Student: The target is a DUF2267 domain-containing protein: MSTNGLEVFDKTLQTTHIWLNEITAEIGPDRQVAWKVLSTVLHKLRDRLPVEVCAHLSAELPLLIRGVFYDQYQPARQPSDCRDFDEFTAEVSEWLTDTRPVDPKDAILSVFRALSRHLPEGQVRKVQEALPGDIREAWRNAALDVHPPPVQGERGRYGETGEPARA

The starting nanobody, numbered sequentially along its chain, is: QVQLVESGGGLVQAGGSLRLSCAASGFTFSINLMAWYRQAPGKQRELVAAIIPFGLTAYADFVKGRFTISRGNAKNTVYLQMNSLSVEDTAVYYCATQFVGRETFVPDYWGQGTQVTVSS

This is the structural model for those sequences.
Amino acid sequence: MSTNGLEVFDKTLQTTHIWLNEITAEIGPDRQVAWKVLSTVLHKLRDRLPVEVCAHLSAELPLLIRGVFYDQYQPARQPSDCRDFDEFTAEVSEWLTDTRPVDPKDAILSVFRALSRHLPEGQVRKVQEALPGDIREAWRNAALDVHPPPVQGERGRYGETGEPARA
Amino acid sequence: QVQLVESGGGLVQAGGSLRLSCAASGFTFSINLMAWYRQAPGKQRELVAAIIPFGLTAYADFVKGRFTISRGNAKNTVYLQMNSLSVEDTAVYYCATQFVGRETFVPDYWGQGTQVTVSS
């Protein structure tokens, strides 16, 4: 007897649930708001990154989150100009106006911390280095005490494909 | 407020085709999961097809190969193209959406449904 074909969705839904629990712990319990926050910040981050960096970053994202990362992506216009963290914050704030109020800096930093927690440290560093310095430093400062989960045998930075290569 | 409005149902002969549409509003359509369900008289509502952002799709075993789910993000609309219909496909078809954050695929909102009747 088949299981109606949704098991691949179950795993990415579970992984996404973990990210959203972390974000709701920081910005409030509304999961729909947290999902919009994650999506918006990923889009604005993506738009500030060179296309090659986007390709490498997205390869580390869980399946559903990777799909959202690429939604409406226009690589021919990349990277967009952004002068500093305040401008980045203002752009994120514009896309969050249709829900209950969320501090846009808190929203951005919660997503940066989730990326630092779940992605390989070297990949996070490469993404940070590709950003304008003000944004890079805001991310680094927000994530000083963030530790990736242990690598052994579980979810986190593996996405859907399995274990990282060994030395 | 979330609204899902189905259209395109009706009477069709066995072997025929229909295309259902579901116009969506009140949420960020492009980043939500969308699905079609159906309910025949006396039966439980059952998943027909689902689509997530970036176009990954899943189908119930009974419809694979005959039905195609798609989404038009510019129109905030999800579609179900139904081919090779049989009498067993007679049901009310519901559009549904799931806000991301649940551990399993369980819709949060439903449309009113559209009747599909397949005659022999």

Tutor: All the structures and binding outcomes here are computed predictions, not measurements.

Student: If we mutate binder glycine 101 to alanine, do we lose affinity?

Tutor: Yes, predicted affinity falls. In CDR3, the Gly101 backbone hydrogen-bonds to target His17, while the mutant has no reliable binding pose. The loop may need glycine's backbone flexibility.

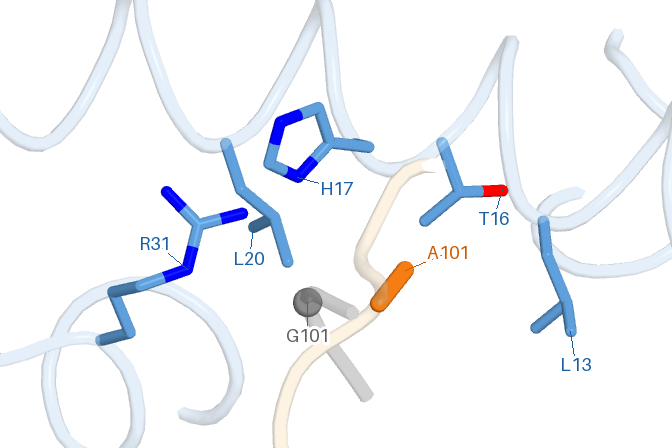
Glycine 101 to alanine near target His17 and Arg31, with the old residue gray, the new orange and the target's residues blue. Dashes in these pictures mark polar contacts in a single prediction; some don't hold up in repeat predictions, and the text doesn't count them.

Student: Does alanine 58 to leucine improve binding to the target?

Tutor: No, predicted binding worsens. Ala58 in CDR2 rests against target Gly5 and Phe9. With leucine the pose becomes uncertain, perhaps because the extra bulk is hard to accommodate.

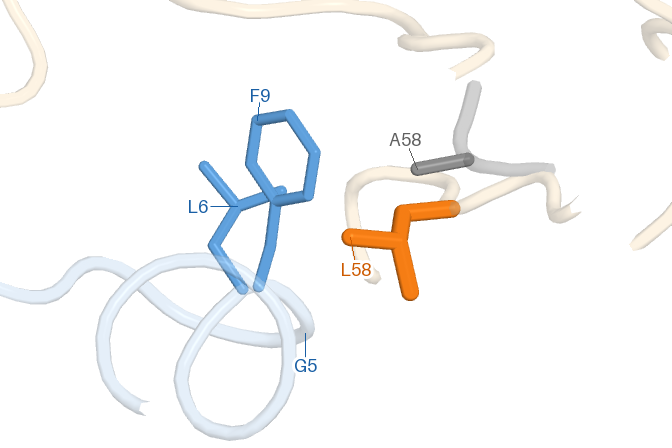
Alanine 58 to leucine, beside target Gly5, Leu6 and Phe9.

Student: If we change valine 100 to leucine, should we expect the binder to improve?

Tutor: No, expect a decline. Val100 in CDR3 touches target Thr16, Trp35 and Leu64. Leucine is also hydrophobic but gives no dependable pose, suggesting that valine's compact shape matters.

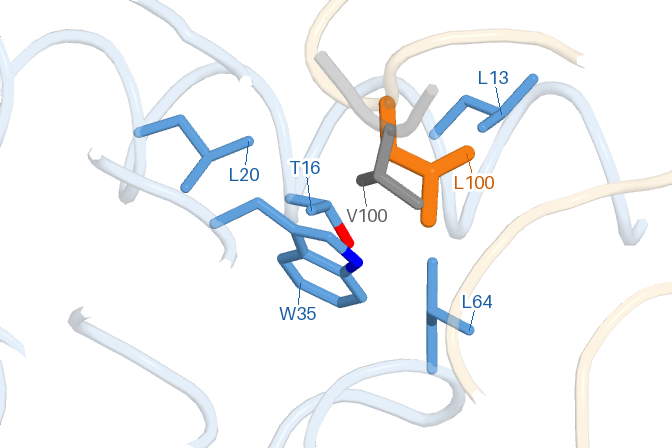
Valine 100 to leucine, near target Thr16, Trp35 and Leu64.

Student: Weaker or stronger: the binder with leucine 33 to valine?

Tutor: Weaker, in the prediction. Leu33 in CDR1 reaches target Leu64. The mutant cannot be placed with confidence, and valine may be too short for this hydrophobic patch.

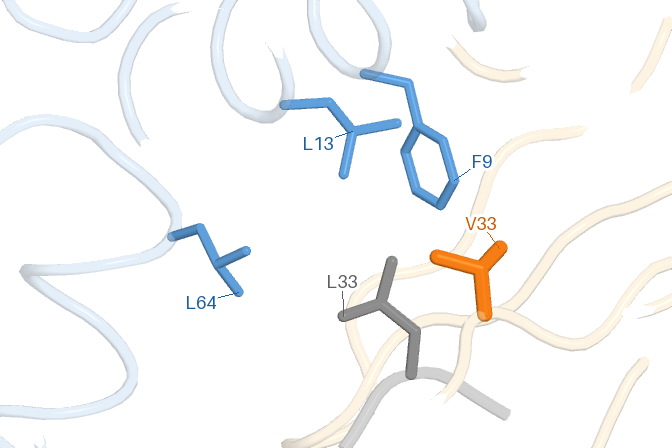
Leucine 33 to valine, near target Phe9, Leu13 and Leu64.

Student: If we mutate leucine 56 to glycine, do we lose affinity?

Tutor: Yes, modelled affinity falls. Leu56 in CDR2 lies against target Phe9. Glycine leaves the pose in doubt, plausibly because it offers no hydrophobic side chain to bury.

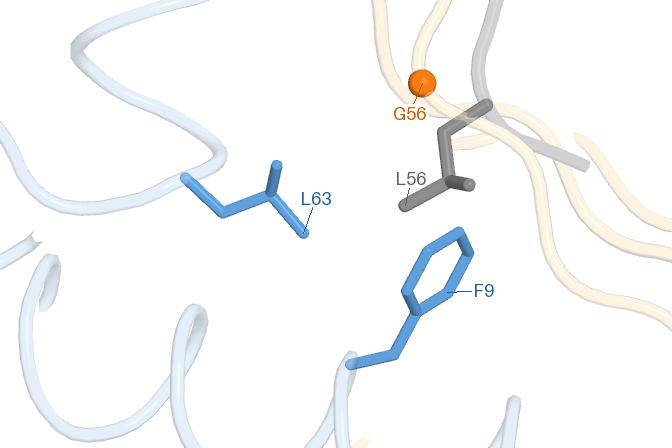
Leucine 56 to glycine, beside target Phe9 and Leu63.

Student: Does alanine 50 to glutamate improve binding?

Tutor: No, predicted binding is far worse. Ala50 in CDR2 only grazes target Phe9, and the mutant has no convincing pose. A larger, charged side chain probably suits this nonpolar spot poorly.

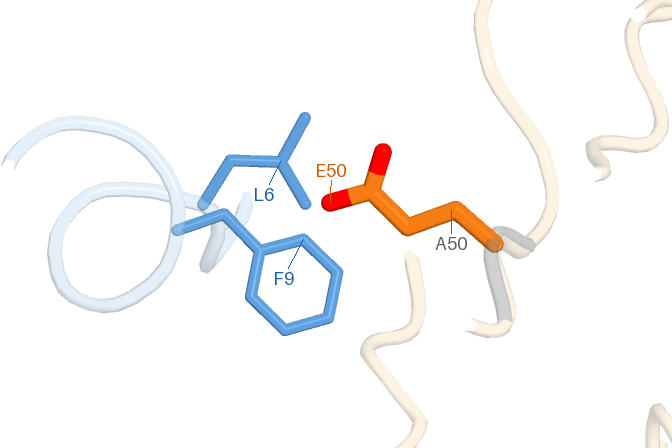
Alanine 50 to glutamate, laid onto the earlier pose near target Leu6 and Phe9.

Student: With serine 30 to histidine and glutamate 103 to phenylalanine together, should we expect improvement?

Tutor: No, expect a decline. Ser30 in CDR1 hydrogen-bonds to target Asp71, and Glu103 in CDR3 leans on target His17. The double mutant's placement is uncertain, and neither mutation can be blamed alone.

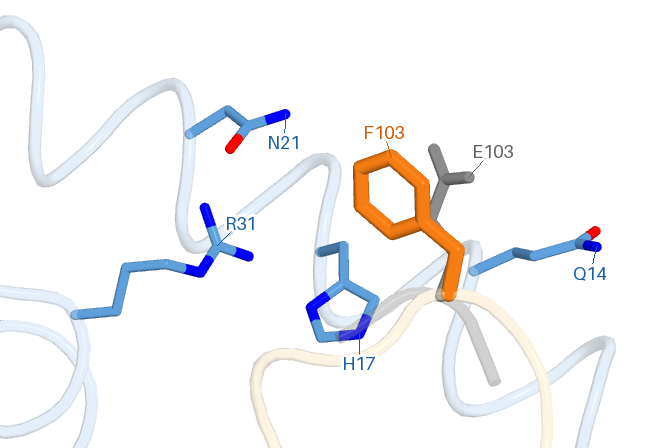
Glutamate 103 to phenylalanine, near target Gln14, His17 and Asn21.

Student: Weaker or stronger: leucine 33 to lysine?

Tutor: Much weaker, as modelled, with no trustworthy pose. Lysine brings a charge to where leucine meets target Leu64, and burying it is probably costly.

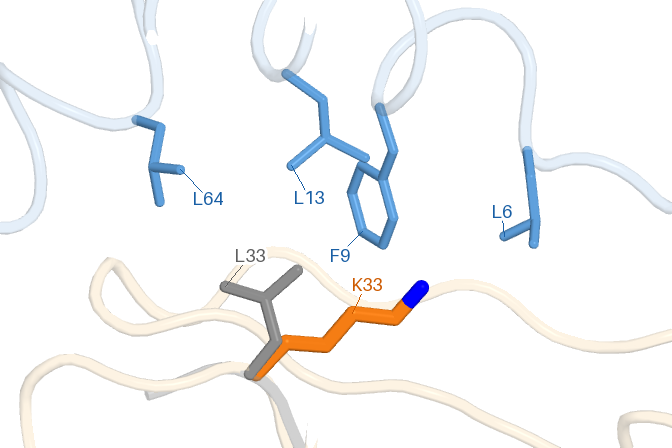
Leucine 33 to lysine, laid onto the earlier pose near target Phe9, Leu13 and Leu64.

Student: If we combine tyrosine 59 to serine with arginine 102 to glutamate, do we lose affinity?

Tutor: No, we gain predicted affinity, and this replaces the starting nanobody as the best design so far. Tyr59 in CDR2 only brushes target Asn4 and Gly5, and serine makes no lasting contact. Arg102 in CDR3 skims target Leu13, whereas Glu102 forms a backbone hydrogen bond to target His17.

The binder also shifts, bringing its Ala50 against target Phe9 and its Phe54 against target Val68 and Asp71. Binder Ser30 and Ile31 lose their hydrogen bonds to target Asp71 and Trp35, and binder Leu33 leaves target Leu64. The new seating may explain the gain, but we cannot credit either mutation separately.

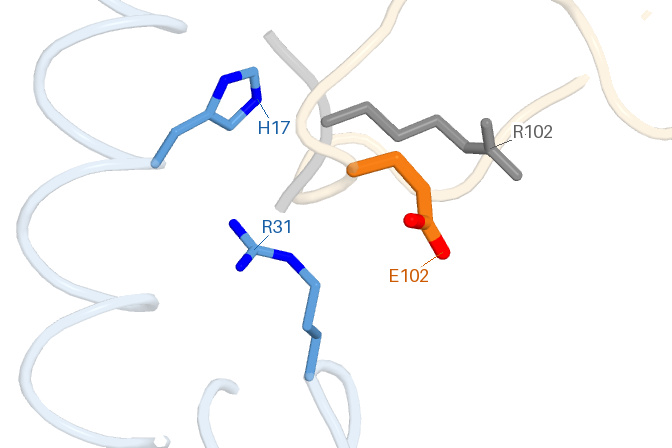
Arginine 102 to glutamate, near target His17 and Arg31.

Student: On that design, does phenylalanine 54 to tryptophan improve binding?

Tutor: No, it is predicted to be roughly neutral, so phenylalanine stays. Phe54 in CDR2 covers target Leu64, Gly67, Val68 and Asp71. Tryptophan keeps these and adds target Trp35, while binder Gly101 regains its bond to target His17. The extra contacts bring no clear benefit.

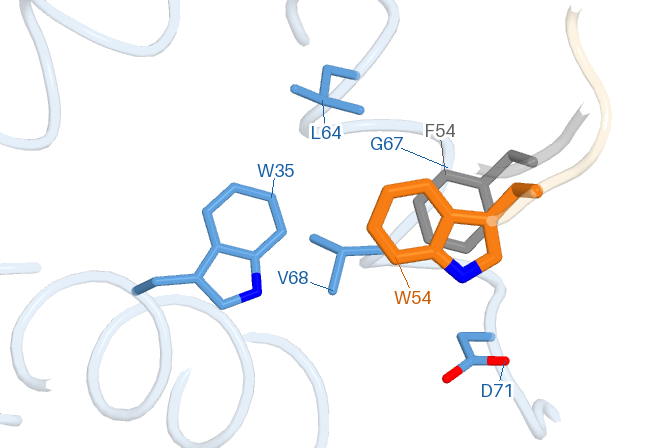
Phenylalanine 54 to tryptophan, among target Trp35, Leu64, Gly67, Val68 and Asp71.

Student: If we change valine 100 to asparagine, should we expect improvement?

Tutor: No, expect a steep decline. Val100 now sits against target Trp35 and Leu64, its backbone bonded to target His17. Asparagine yields no reliable pose, probably because its polar amide is a poor partner for those hydrophobic side chains.

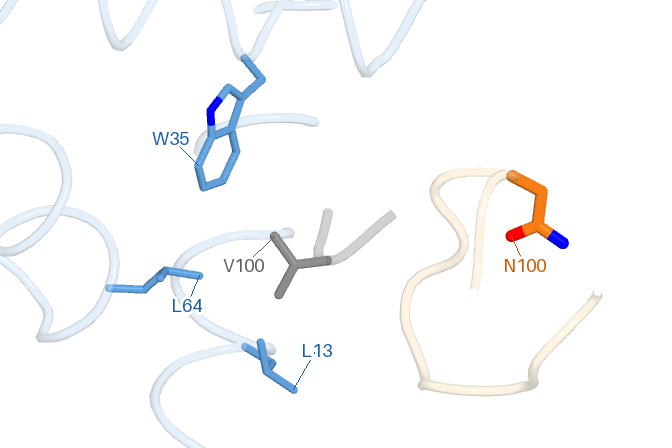
Valine 100 to asparagine, laid onto the earlier pose near target Leu13, Trp35 and Leu64.

Student: Weaker or stronger: leucine 56 to phenylalanine?

Tutor: Neither, by prediction, so leucine stays. Leu56 now touches target Phe9 and Leu63, and phenylalanine keeps only the latter. Given the glycine mutant, hydrophobic bulk may matter more here than exact shape.

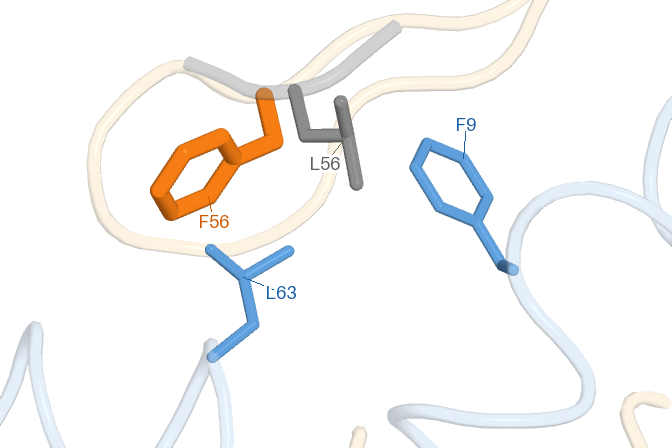
Leucine 56 to phenylalanine, beside target Phe9 and Leu63.

Student: If we mutate asparagine 32 to tyrosine, do we lose affinity?

Tutor: No, computed affinity rises, making this the best design so far. Binder Asn32 in CDR1 has no stable contact, but the longer tyrosine hydrogen-bonds to target Gln32, which may anchor the loop. Binder Ile31 now touches that glutamine too, and the backbone bond from binder Gly101 moves from target Arg31 to His17.

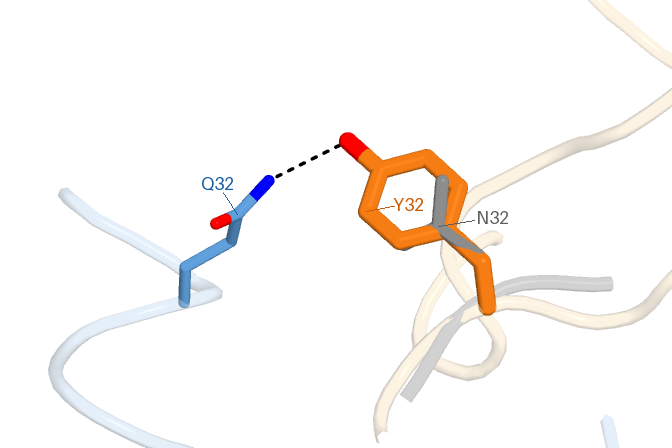
Binder asparagine 32 to tyrosine, beside target Gln32.

Student: Does isoleucine 31 to tyrosine improve binding further?

Tutor: Yes, predicted binding improves greatly, and this becomes the best design so far. Both side chains contact target Gln32 and Trp35, though a flat ring may fit them better. Elsewhere, binder Leu33 gains target Leu13, binder Phe99 gains target Leu20, and binder Gly101 recovers its bond to target Arg31, suggesting a snugger fit overall.

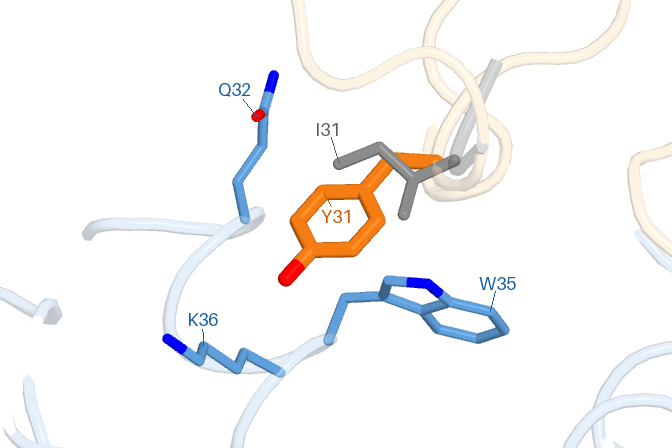
Binder isoleucine 31 to tyrosine, near target Gln32, Trp35 and Lys36.

Student: With alanine 58 to tryptophan and threonine 104 to leucine, should we expect improvement?

Tutor: No, expect a decline. Ala58 now touches only target Phe9. Tryptophan adds target Gly5 and Leu6, but binder Phe54 loses target Leu64. In CDR3, Thr104 grazes target Leu13, while leucine makes no persistent contact. Bulk at 58 may again be unhelpful, though this pair does not isolate it.

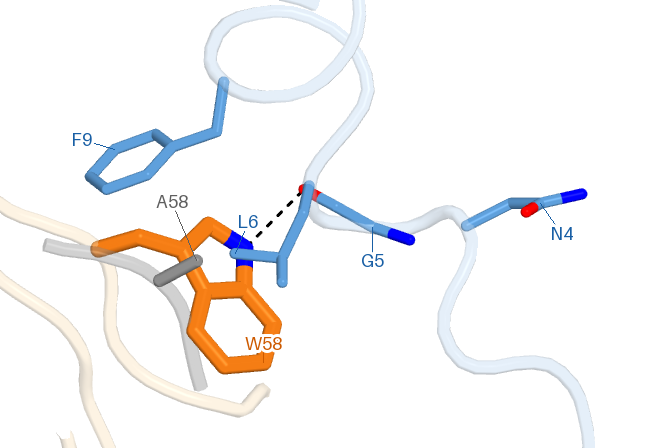
Alanine 58 to tryptophan, near target Gly5, Leu6 and Phe9.

Student: Weaker or stronger: the binder with tyrosine 32 to leucine?

Tutor: Weaker, as predicted. Leucine cannot make tyrosine's hydrogen bond to target Gln32 and finds no steady partner. Binder Phe27 now touches that glutamine, apparently without making up the loss.

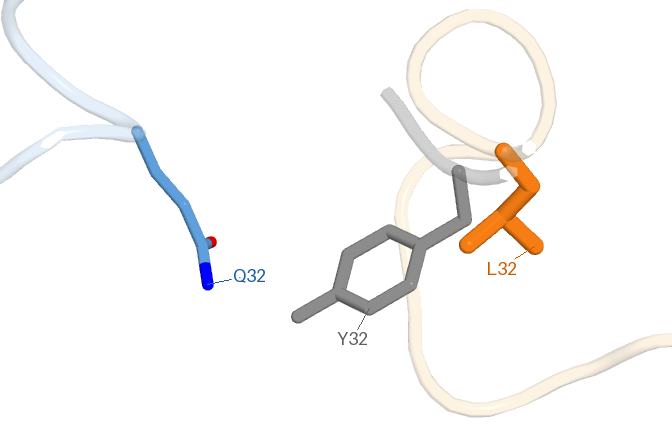
Binder tyrosine 32 to leucine, beside target Gln32.

Student: If we mutate glycine 101 to tyrosine, do we lose affinity?

Tutor: Yes, predicted affinity falls sharply. Of glycine's backbone bonds to target His17 and Arg31, tyrosine keeps the first. It also presses against target His17, Leu20 and Arg31 and hydrogen-bonds to target Asn21. Binder Glu102 gains a salt bridge to target Arg31, while binder Phe99 loses target Leu20. These contacts do not explain so large a drop. As with alanine, the loop may need glycine.

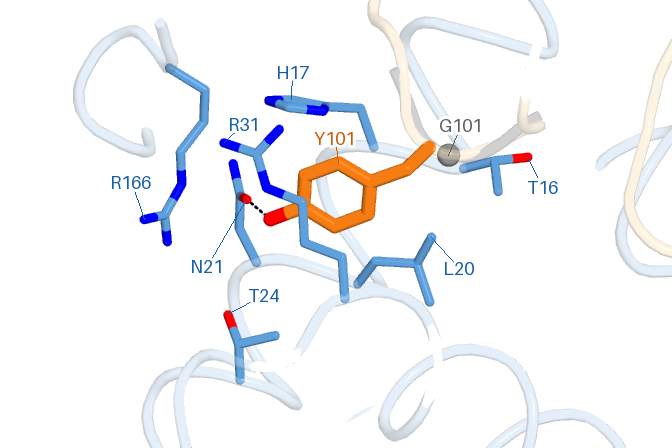
Glycine 101 to tyrosine, among target His17, Leu20, Asn21 and Arg31.

Student: Which design is best overall?

Tutor: The one carrying isoleucine 31 to tyrosine, asparagine 32 to tyrosine, tyrosine 59 to serine and arginine 102 to glutamate. It has a confidently modelled interface and is predicted to bind far better than the start: QVQLVESGGGLVQAGGSLRLSCAASGFTFSYYLMAWYRQAPGKQRELVAAIIPFGLTASADFVKGRFTISRGNAKNTVYLQMNSLSVEDTAVYYCATQFVGEETFVPDYWGQGTQVTVSS

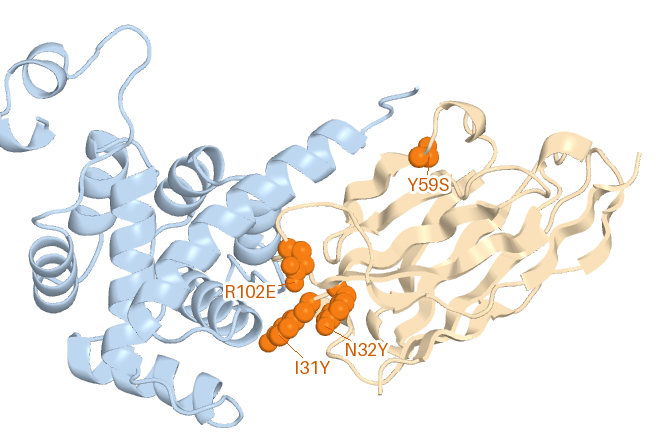
The final complex, with the target pale blue, the binder pale orange and the side chains that differ from the start as orange spheres.

Student: So what does this target want from a binder?

Tutor: The predictions favor hydrophobic cover for its helices. Binder Leu33, Leu47, Ile52 and Phe105 cover the patch of target Leu6, Phe9 and Leu13. Binder Phe54 and Leu56 meet the helix bearing target Leu63, Leu64 and Val68, and tolerate tryptophan and phenylalanine respectively. Binder Phe99 and a compact Val100 lie against target Trp35.

Around that core, they favor tyrosine at binder 31 against target Gln32 and Trp35, a hydrogen-bonding tyrosine at binder 32, and glycine at binder 101, whose backbone bonds to target His17 and Arg31. Binder Ser59 and Glu102 are favored as a pair.

In the binder, they disfavor shortening 33, removing the side chain at 56, and enlarging 58 or 100. The largest predicted losses come from charge at 33 or 50, a polar side chain at 100 and a bulky ring at 101.